Designing a minibinder against Avd

A binder for this helical site on Avd, a bacterial diversity-generating retroelement protein, faces mixed chemistry. Aromatic and aliphatic side chains lie among charged ones, and covering the surface means displacing water from both kinds. All structures and outcomes here are computed, and none comes from an experiment.

Target sequence: MEVRMDERKQSPIFARTSDFIIWLLDHTEKFPKSERFRMGKRIEDSVFSFYELLIEATRSTKRKRQLLIQADVELEKLRLYVRMSQQRRLTSLPQYRFAAGVLIEIGKLLGGWLKTVPEI

Starting binder, 66 residues: MMSKEEKVKEFKKLFHKYFGDDDSMTKFIERLNPDDSFFFKALADAISSVDVSEEDKKLIKELLKS

Modelled complex:
């Protein structure tokens, strides 16, 4: 069996995060030059770190819960950075409403995955 | 009634109507899998966060049916 049951249930989070990353990259690419390597980089690093932690969690039974909790921290950082980009007018209000909404729904998917992982 | 390609077209029109031109968003909507409602729900929520006509509210409901 090449795909485990719990990983099949979590496959929407990977596809949806991947699609969202593509939108974020297109979006941060349009930041003014001075912000691309500051706020843009923070957003990009955080969303890539989030995605990479999810991948690592599929490969680890022993560290799976720890890795998902770390992913939740990265997701919270990403929410904060996206809010800051709106406050600095790098992200328009409609773009922010869309992005913030997507991040809430990805967080629900992560929360659902976390509930399937025993605490001990 | 609604084709999956029509779903994409209608969400682009709705976003443009209420928020204006947005090249990154337009490209994103064009790339969406019409069978996956995840991003369409997020778009609907973003559009519905402003004062949307009753006709467009009904259209959004229809578009979110799979």
């Amino acid at each position: 069996m090449e795909v485990r049951m719990d990983e099949r249930k979590q496959s929407p989070i990977f596809a949806r995060t991947s699609d969202f990353i593509i939108w974020l990259l297109d979006h941060t690419e349009k930041f003014p030059k001075s912000e691309r390597f500051r706020m843009g980089k923070r957003i990009e690093d955080s969303v890539f770190s989030f995605y990479e932690l999810l991948i690592e969690a599929t490969r680890s039974t022993k560290r799976k819960r720890q890795l998902l909790i770390q992913a939740d921290v990265e997701l919270e950082k990403l929410r904060l950075y996206v809010r800051m980009s709106q406050q600095r007018r790098l992200t328009s209000l409609p773009q922010y409403r869309f992005a913030a909404g997507v991040l809430i729904e990805i967080g629900k998917l992560l929360g659902g995955w976390l509930k399937t992982v025993p605490e001990i | 009634m609604m084709s999956k390609e029509e779903k994409v077209k209608e969400f682009k029109k709705l976003f443009h109507k209420y928020f204006g031109d947005d090249d990154s968003m337009t490209k994103f909507i064009e790339r969406l899998n019409p069978d996956d409602s995840f991003f369409f729900k997020a778009l609907a929520d973003a559009i519905s966060s402003v004062d949307v006509s009753e006709e467009d509210k009904k259209l959004i409901k229809e578009l979110l049916k799979s």

Each candidate is made from the best binder so far, the working design, and compared with it. Mutated residues belong to the binder, and the partners they touch belong to Avd.

1. Ser49, in helix 3, hydrogen-bonds to Avd's Arg97 and rests against it. What does aspartate in place of Ser49 do? Predicted binding is about the same, and the working design stays. Aspartate forms a salt bridge with Arg97, which may only repay the cost of partly drying the charges.

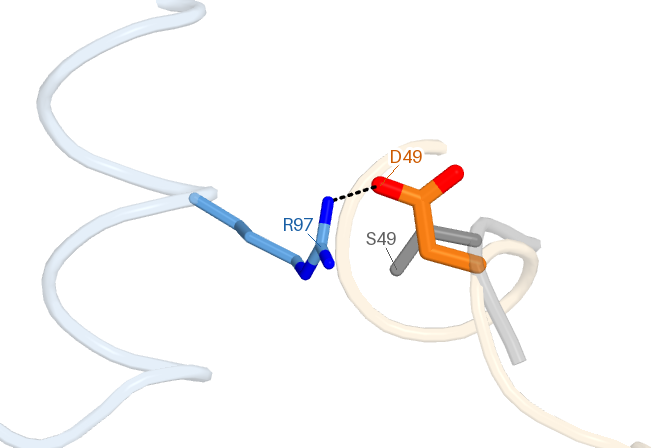
Aspartate in place of Ser49 beside Avd's Arg97, with the old side chain gray, the new one orange and target residues blue. Each close-up shows one of several predicted models, with close polar atoms joined by dashes; the discussion ignores those that don't recur across predictions.

2. Ser24, in helix 2, hydrogen-bonds to Avd's Lys30, while the loop residue Asp36 forms a salt bridge with Arg16. What follows from threonine in place of Ser24 together with glutamine in place of Asp36? The candidate is predicted to bind worse and is dropped. Threonine lies against Trp23, Asp26 and His27, and glutamine hydrogen-bonds to Asp19. Losing both original polar links may outweigh these gains, though this pairing alone cannot assign blame.

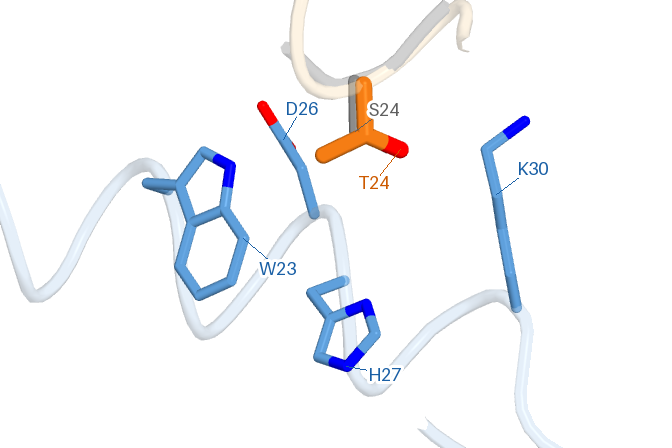
Threonine in place of Ser24, with Avd's Trp23, Asp26, His27 and Lys30.

3. Phe28, in helix 2, touches Avd's Asp19, Trp23 and Phe98. How does aspartate in place of Phe28 fare? It is predicted to bind far more weakly and is discarded. No reliable bound arrangement emerges, plausibly because a small anion leaves the aromatic rings uncovered and repels Asp19.

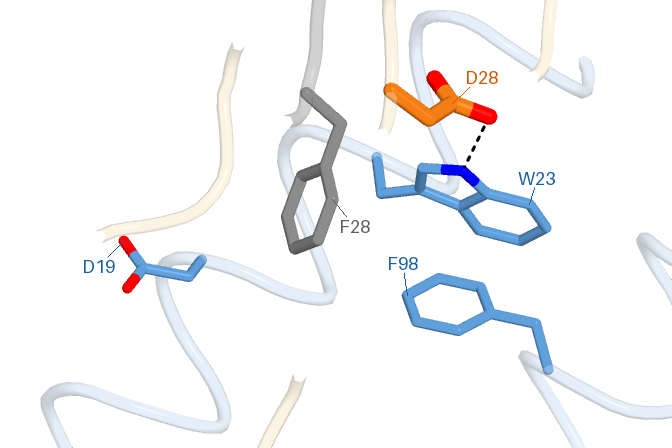
Aspartate in place of Phe28, with Avd's Asp19, Trp23 and Phe98.

4. What about asparagine in place of Met25, a helix 2 residue resting on Avd's Trp23 and Phe98? The predicted effect is strongly negative, so methionine stays. The complex is too uncertain to assign contacts, but a short polar amide is probably a poor cover for these rings.

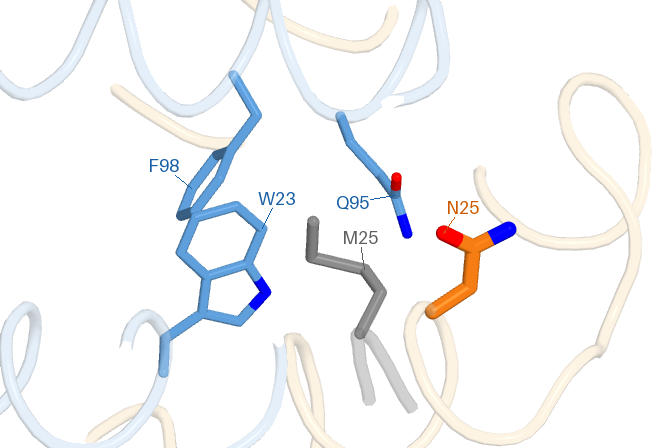
Asparagine in place of Met25, overlaid on the earlier design's pose, with Avd's Trp23, Gln95 and Phe98.

5. What happens with threonine in place of Ser24, the hydrogen-bond partner of Avd's Lys30, on its own? This candidate is predicted to bind better and becomes the working design. Threonine keeps that bond and meets Trp23, Asp26 and His27, although binder Asp23 loses its salt bridge to Lys30. The extra methyl group likely improves the fit. This suggests that candidate 2 suffers from its glutamine, alone or in combination.

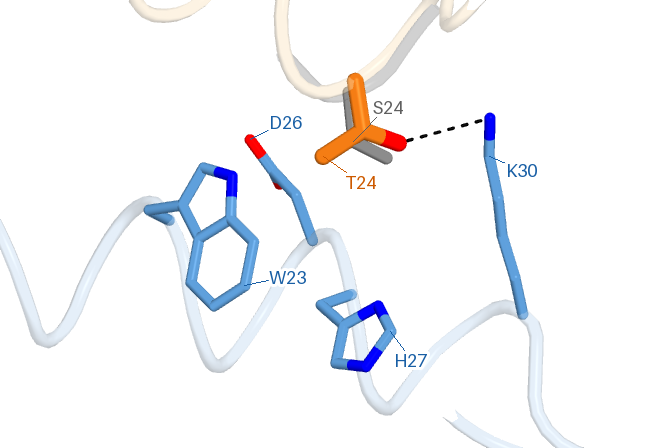
Threonine in place of Ser24, near Avd's Trp23, Asp26, His27 and Lys30.

6. Ala42, in helix 3, touches Avd's Phe98. What comes of proline in place of Ala42? The binder is predicted to bind more tightly, and the mutation is carried forward. Proline keeps Phe98 and adds Gly101, Val102 and Glu105, while neighboring contacts shift. Proline often strains helices, but here its ring may fill the space beside the target's glycine.

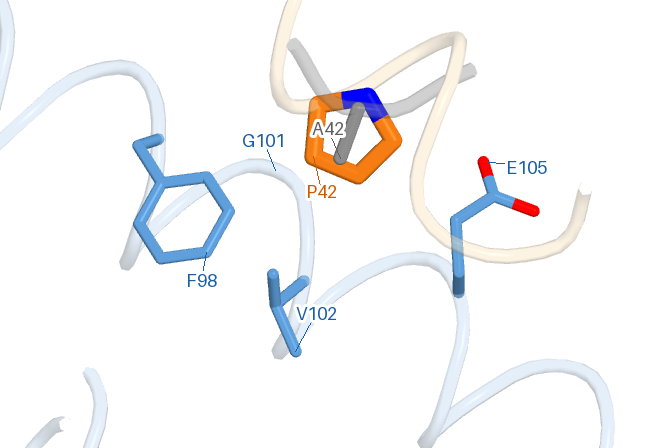
Proline in place of Ala42, with Avd's Phe98, Gly101, Val102 and Glu105.

7. One turn along, Ala46 sits against Avd's Pro94 and Phe98. Does glycine in place of Ala46 alter binding? The prediction hardly moves, and alanine stays. Glycine only grazes Pro94, Arg97 and Phe98, so the missing methyl group seems to contribute little.

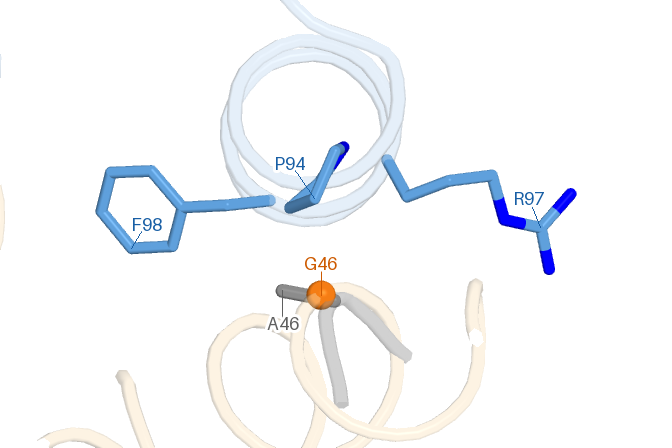
Glycine in place of Ala46, with Avd's Pro94, Arg97 and Phe98.

8. Ser49 now leans on Avd's Leu93. What is the effect of alanine in place of Ser49? The predicted effect is neutral, leaving the working design as it is. Alanine touches Leu93 and Pro94, and the serine hydroxyl appears dispensable.

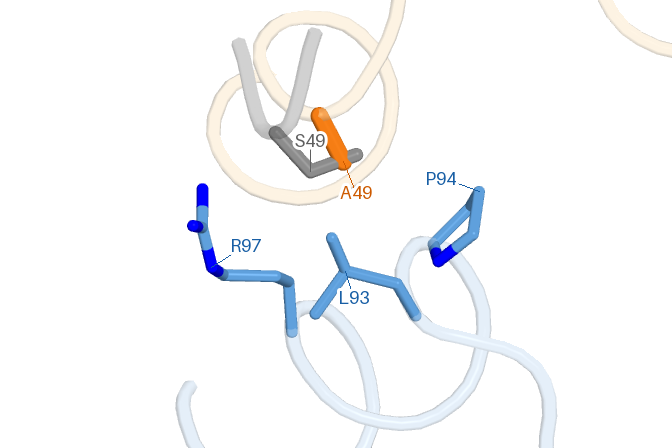
Alanine in place of Ser49, with Avd's Leu93, Pro94 and Arg97.

9. In the binder's loop, Asp35 has no consistent partner and Asp36 pairs with Avd's Arg16. What do serine in place of Asp35 and asparagine in place of Asp36 do together? Predicted binding is similar, and neither is kept. Serine likewise finds no lasting contact, while asparagine lies against Arg16 and hydrogen-bonds to it, perhaps making up for the salt bridge.

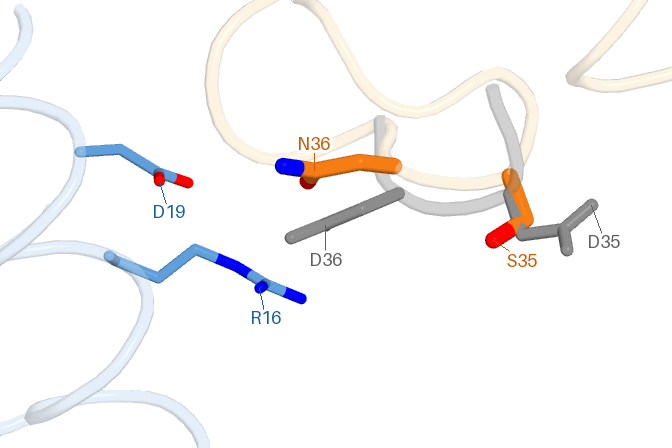
Serine in place of Asp35 and asparagine in place of Asp36, with Avd's Arg16 and Asp19.

10. Pro42 meets Avd's Phe98, Gly101, Val102 and Glu105. How does glutamate in place of Pro42 compare? It is predicted to bind more weakly, so proline remains. Glutamate still reaches Phe98, Gly101 and Val102, but brings its negative charge close to Glu105, which probably repels it.

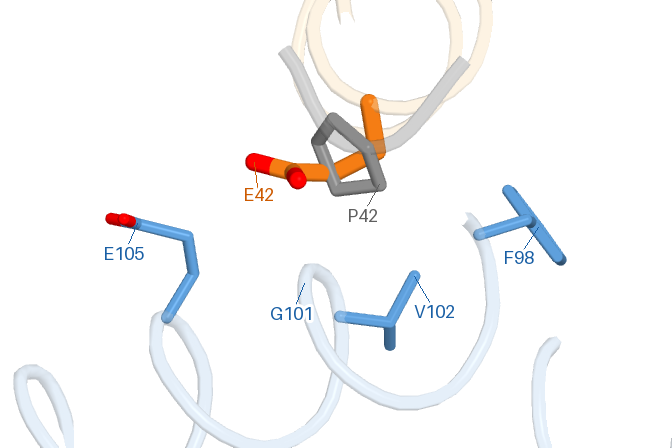
Glutamate in place of Pro42, with Avd's Phe98, Gly101, Val102 and Glu105.

11. What results from tyrosine in place of Asp36, the loop's salt-bridge partner for Avd's Arg16? The candidate is predicted to bind about equally well and is set aside. Tyrosine lies against Arg16 and Asp19, apparently trading charge attraction for surface contact of similar worth.

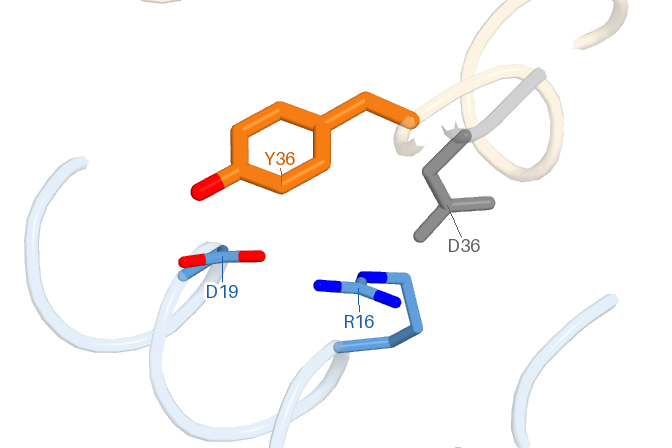
Tyrosine in place of Asp36, with Avd's Arg16 and Asp19.

12. Asp45, in helix 3, just brushes Avd's Arg97 and Gly101. What does glutamate in place of Asp45 bring? Predicted binding is essentially unchanged, and aspartate stays. The longer side chain has the same charge and the same faint contacts, which probably explains the tie.

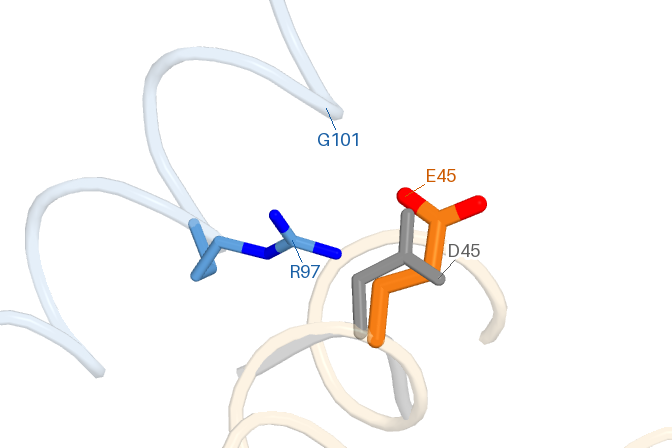
Glutamate in place of Asp45, with Avd's Arg97 and Gly101.

13. Phe39, in helix 3, spans Avd's Arg16, Asp19, Phe98 and Val102. How does isoleucine in place of Phe39 fare? The predicted effect is about neutral, and the mutation is not adopted. Isoleucine retains only Phe98, with gains and losses elsewhere. The contacts do not readily explain why this costs so little.

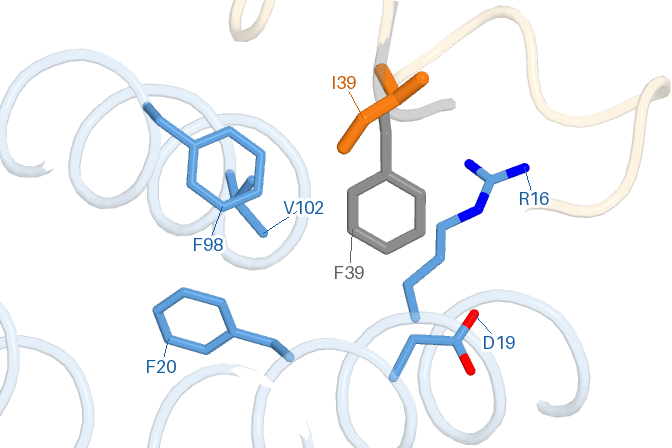
Isoleucine in place of Phe39, with Avd's Arg16, Asp19, Phe20, Phe98 and Val102.

14. Met25 covers Avd's Trp23 and Phe98, while Phe38, in helix 3, touches Arg16, Glu105, Ile106 and Leu109. What happens with phenylalanine in place of Met25 and methionine in place of Phe38? The candidate is predicted to bind better, and both mutations enter the working design. Phe25 keeps both aromatic partners and adds Pro94 and Gln95, whereas Met38 retains only Arg16 and Glu105. Broader packing at position 25 may be responsible, but neither mutation is tested alone.

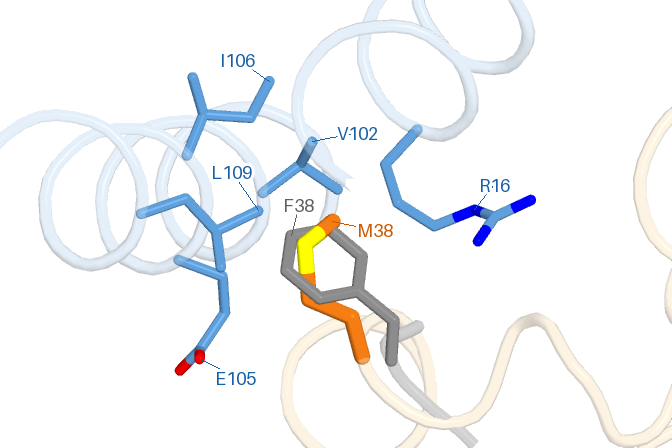
Methionine in place of Phe38, with Avd's Arg16, Val102, Glu105, Ile106 and Leu109.

15. Lys27, in helix 2, skims Avd's Asp26, and Ser49 touches Leu93. What follows from tyrosine in place of Lys27 and tyrosine in place of Ser49? The candidate is predicted to bind far worse and is dropped. Tyr27 has no stable partner, and Tyr49 meets Leu93 and Arg97. Binder Asp22, Asp23 and Thr24 lose their polar links to Avd's Gln95, Lys30 and Trp23, respectively. The added bulk may shift the binder, though either mutation could be the cause.

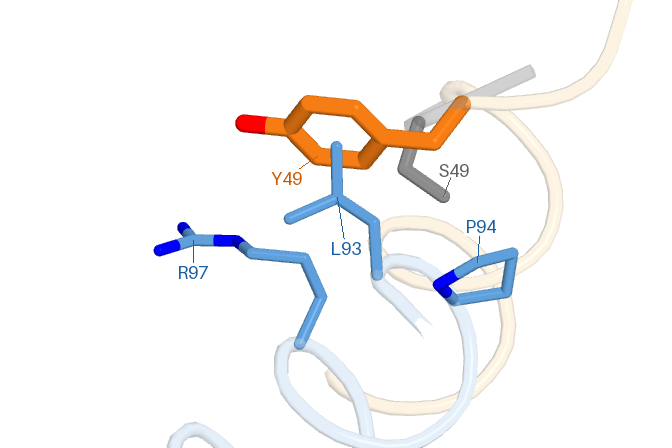
Tyrosine in place of Ser49, with Avd's Leu93, Pro94 and Arg97.

16. Arg31, in helix 2, pairs with Avd's Asp26 in the starting binder but now only grazes it, along with Asp19, Ile22 and Trp23. What does histidine in place of Arg31 do? Predicted binding holds level, and arginine stays. Histidine makes no persistent contact, suggesting that there is little here to lose.

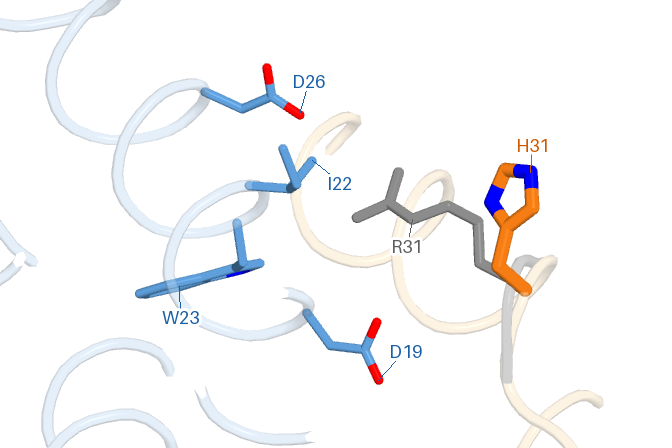
Histidine in place of Arg31, with Avd's Asp19, Ile22, Trp23 and Asp26.

The best design overall is candidate 14, which carries Thr24, Phe25, Met38 and Pro42. It is predicted to bind far better than the starting binder, and its interface is modelled with confidence.

Final sequence: MMSKEEKVKEFKKLFHKYFGDDDTFTKFIERLNPDDSMFFKPLADAISSVDVSEEDKKLIKELLKS

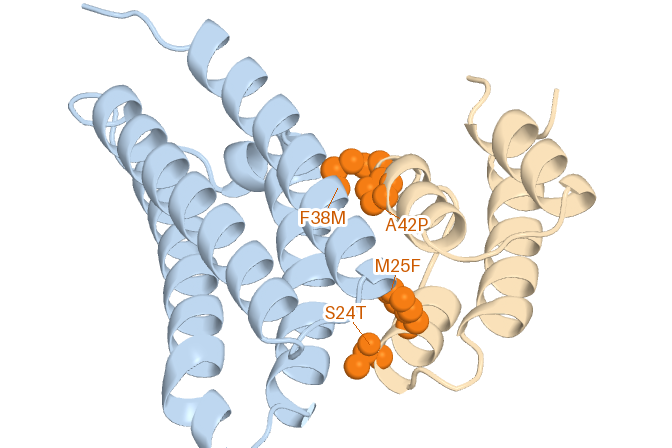
The final complex, with Avd pale blue, the binder pale orange and the side chains that differ from the start as orange spheres.

The predictions favor a binder that covers Avd's Trp23 and Phe98 with large nonpolar side chains at positions 25 and 28. Around that center, they favor threonine at binder position 24, which combines packing with hydrogen bonding, and compact, uncharged proline at 42, facing Avd's Gly101 and Val102. Phe25 and Met38 are supported only as a pair.

Binder positions 31, 39, 45 and 46 tolerate the replacements tried, and 49 accepts small side chains. Position 36 appears to need contact with Avd's Arg16 more than it needs a charge. The predictions argue against short polar or charged residues at 25 and 28, an acid at 42 beside Avd's Glu105, and tyrosines at 27 and 49 together.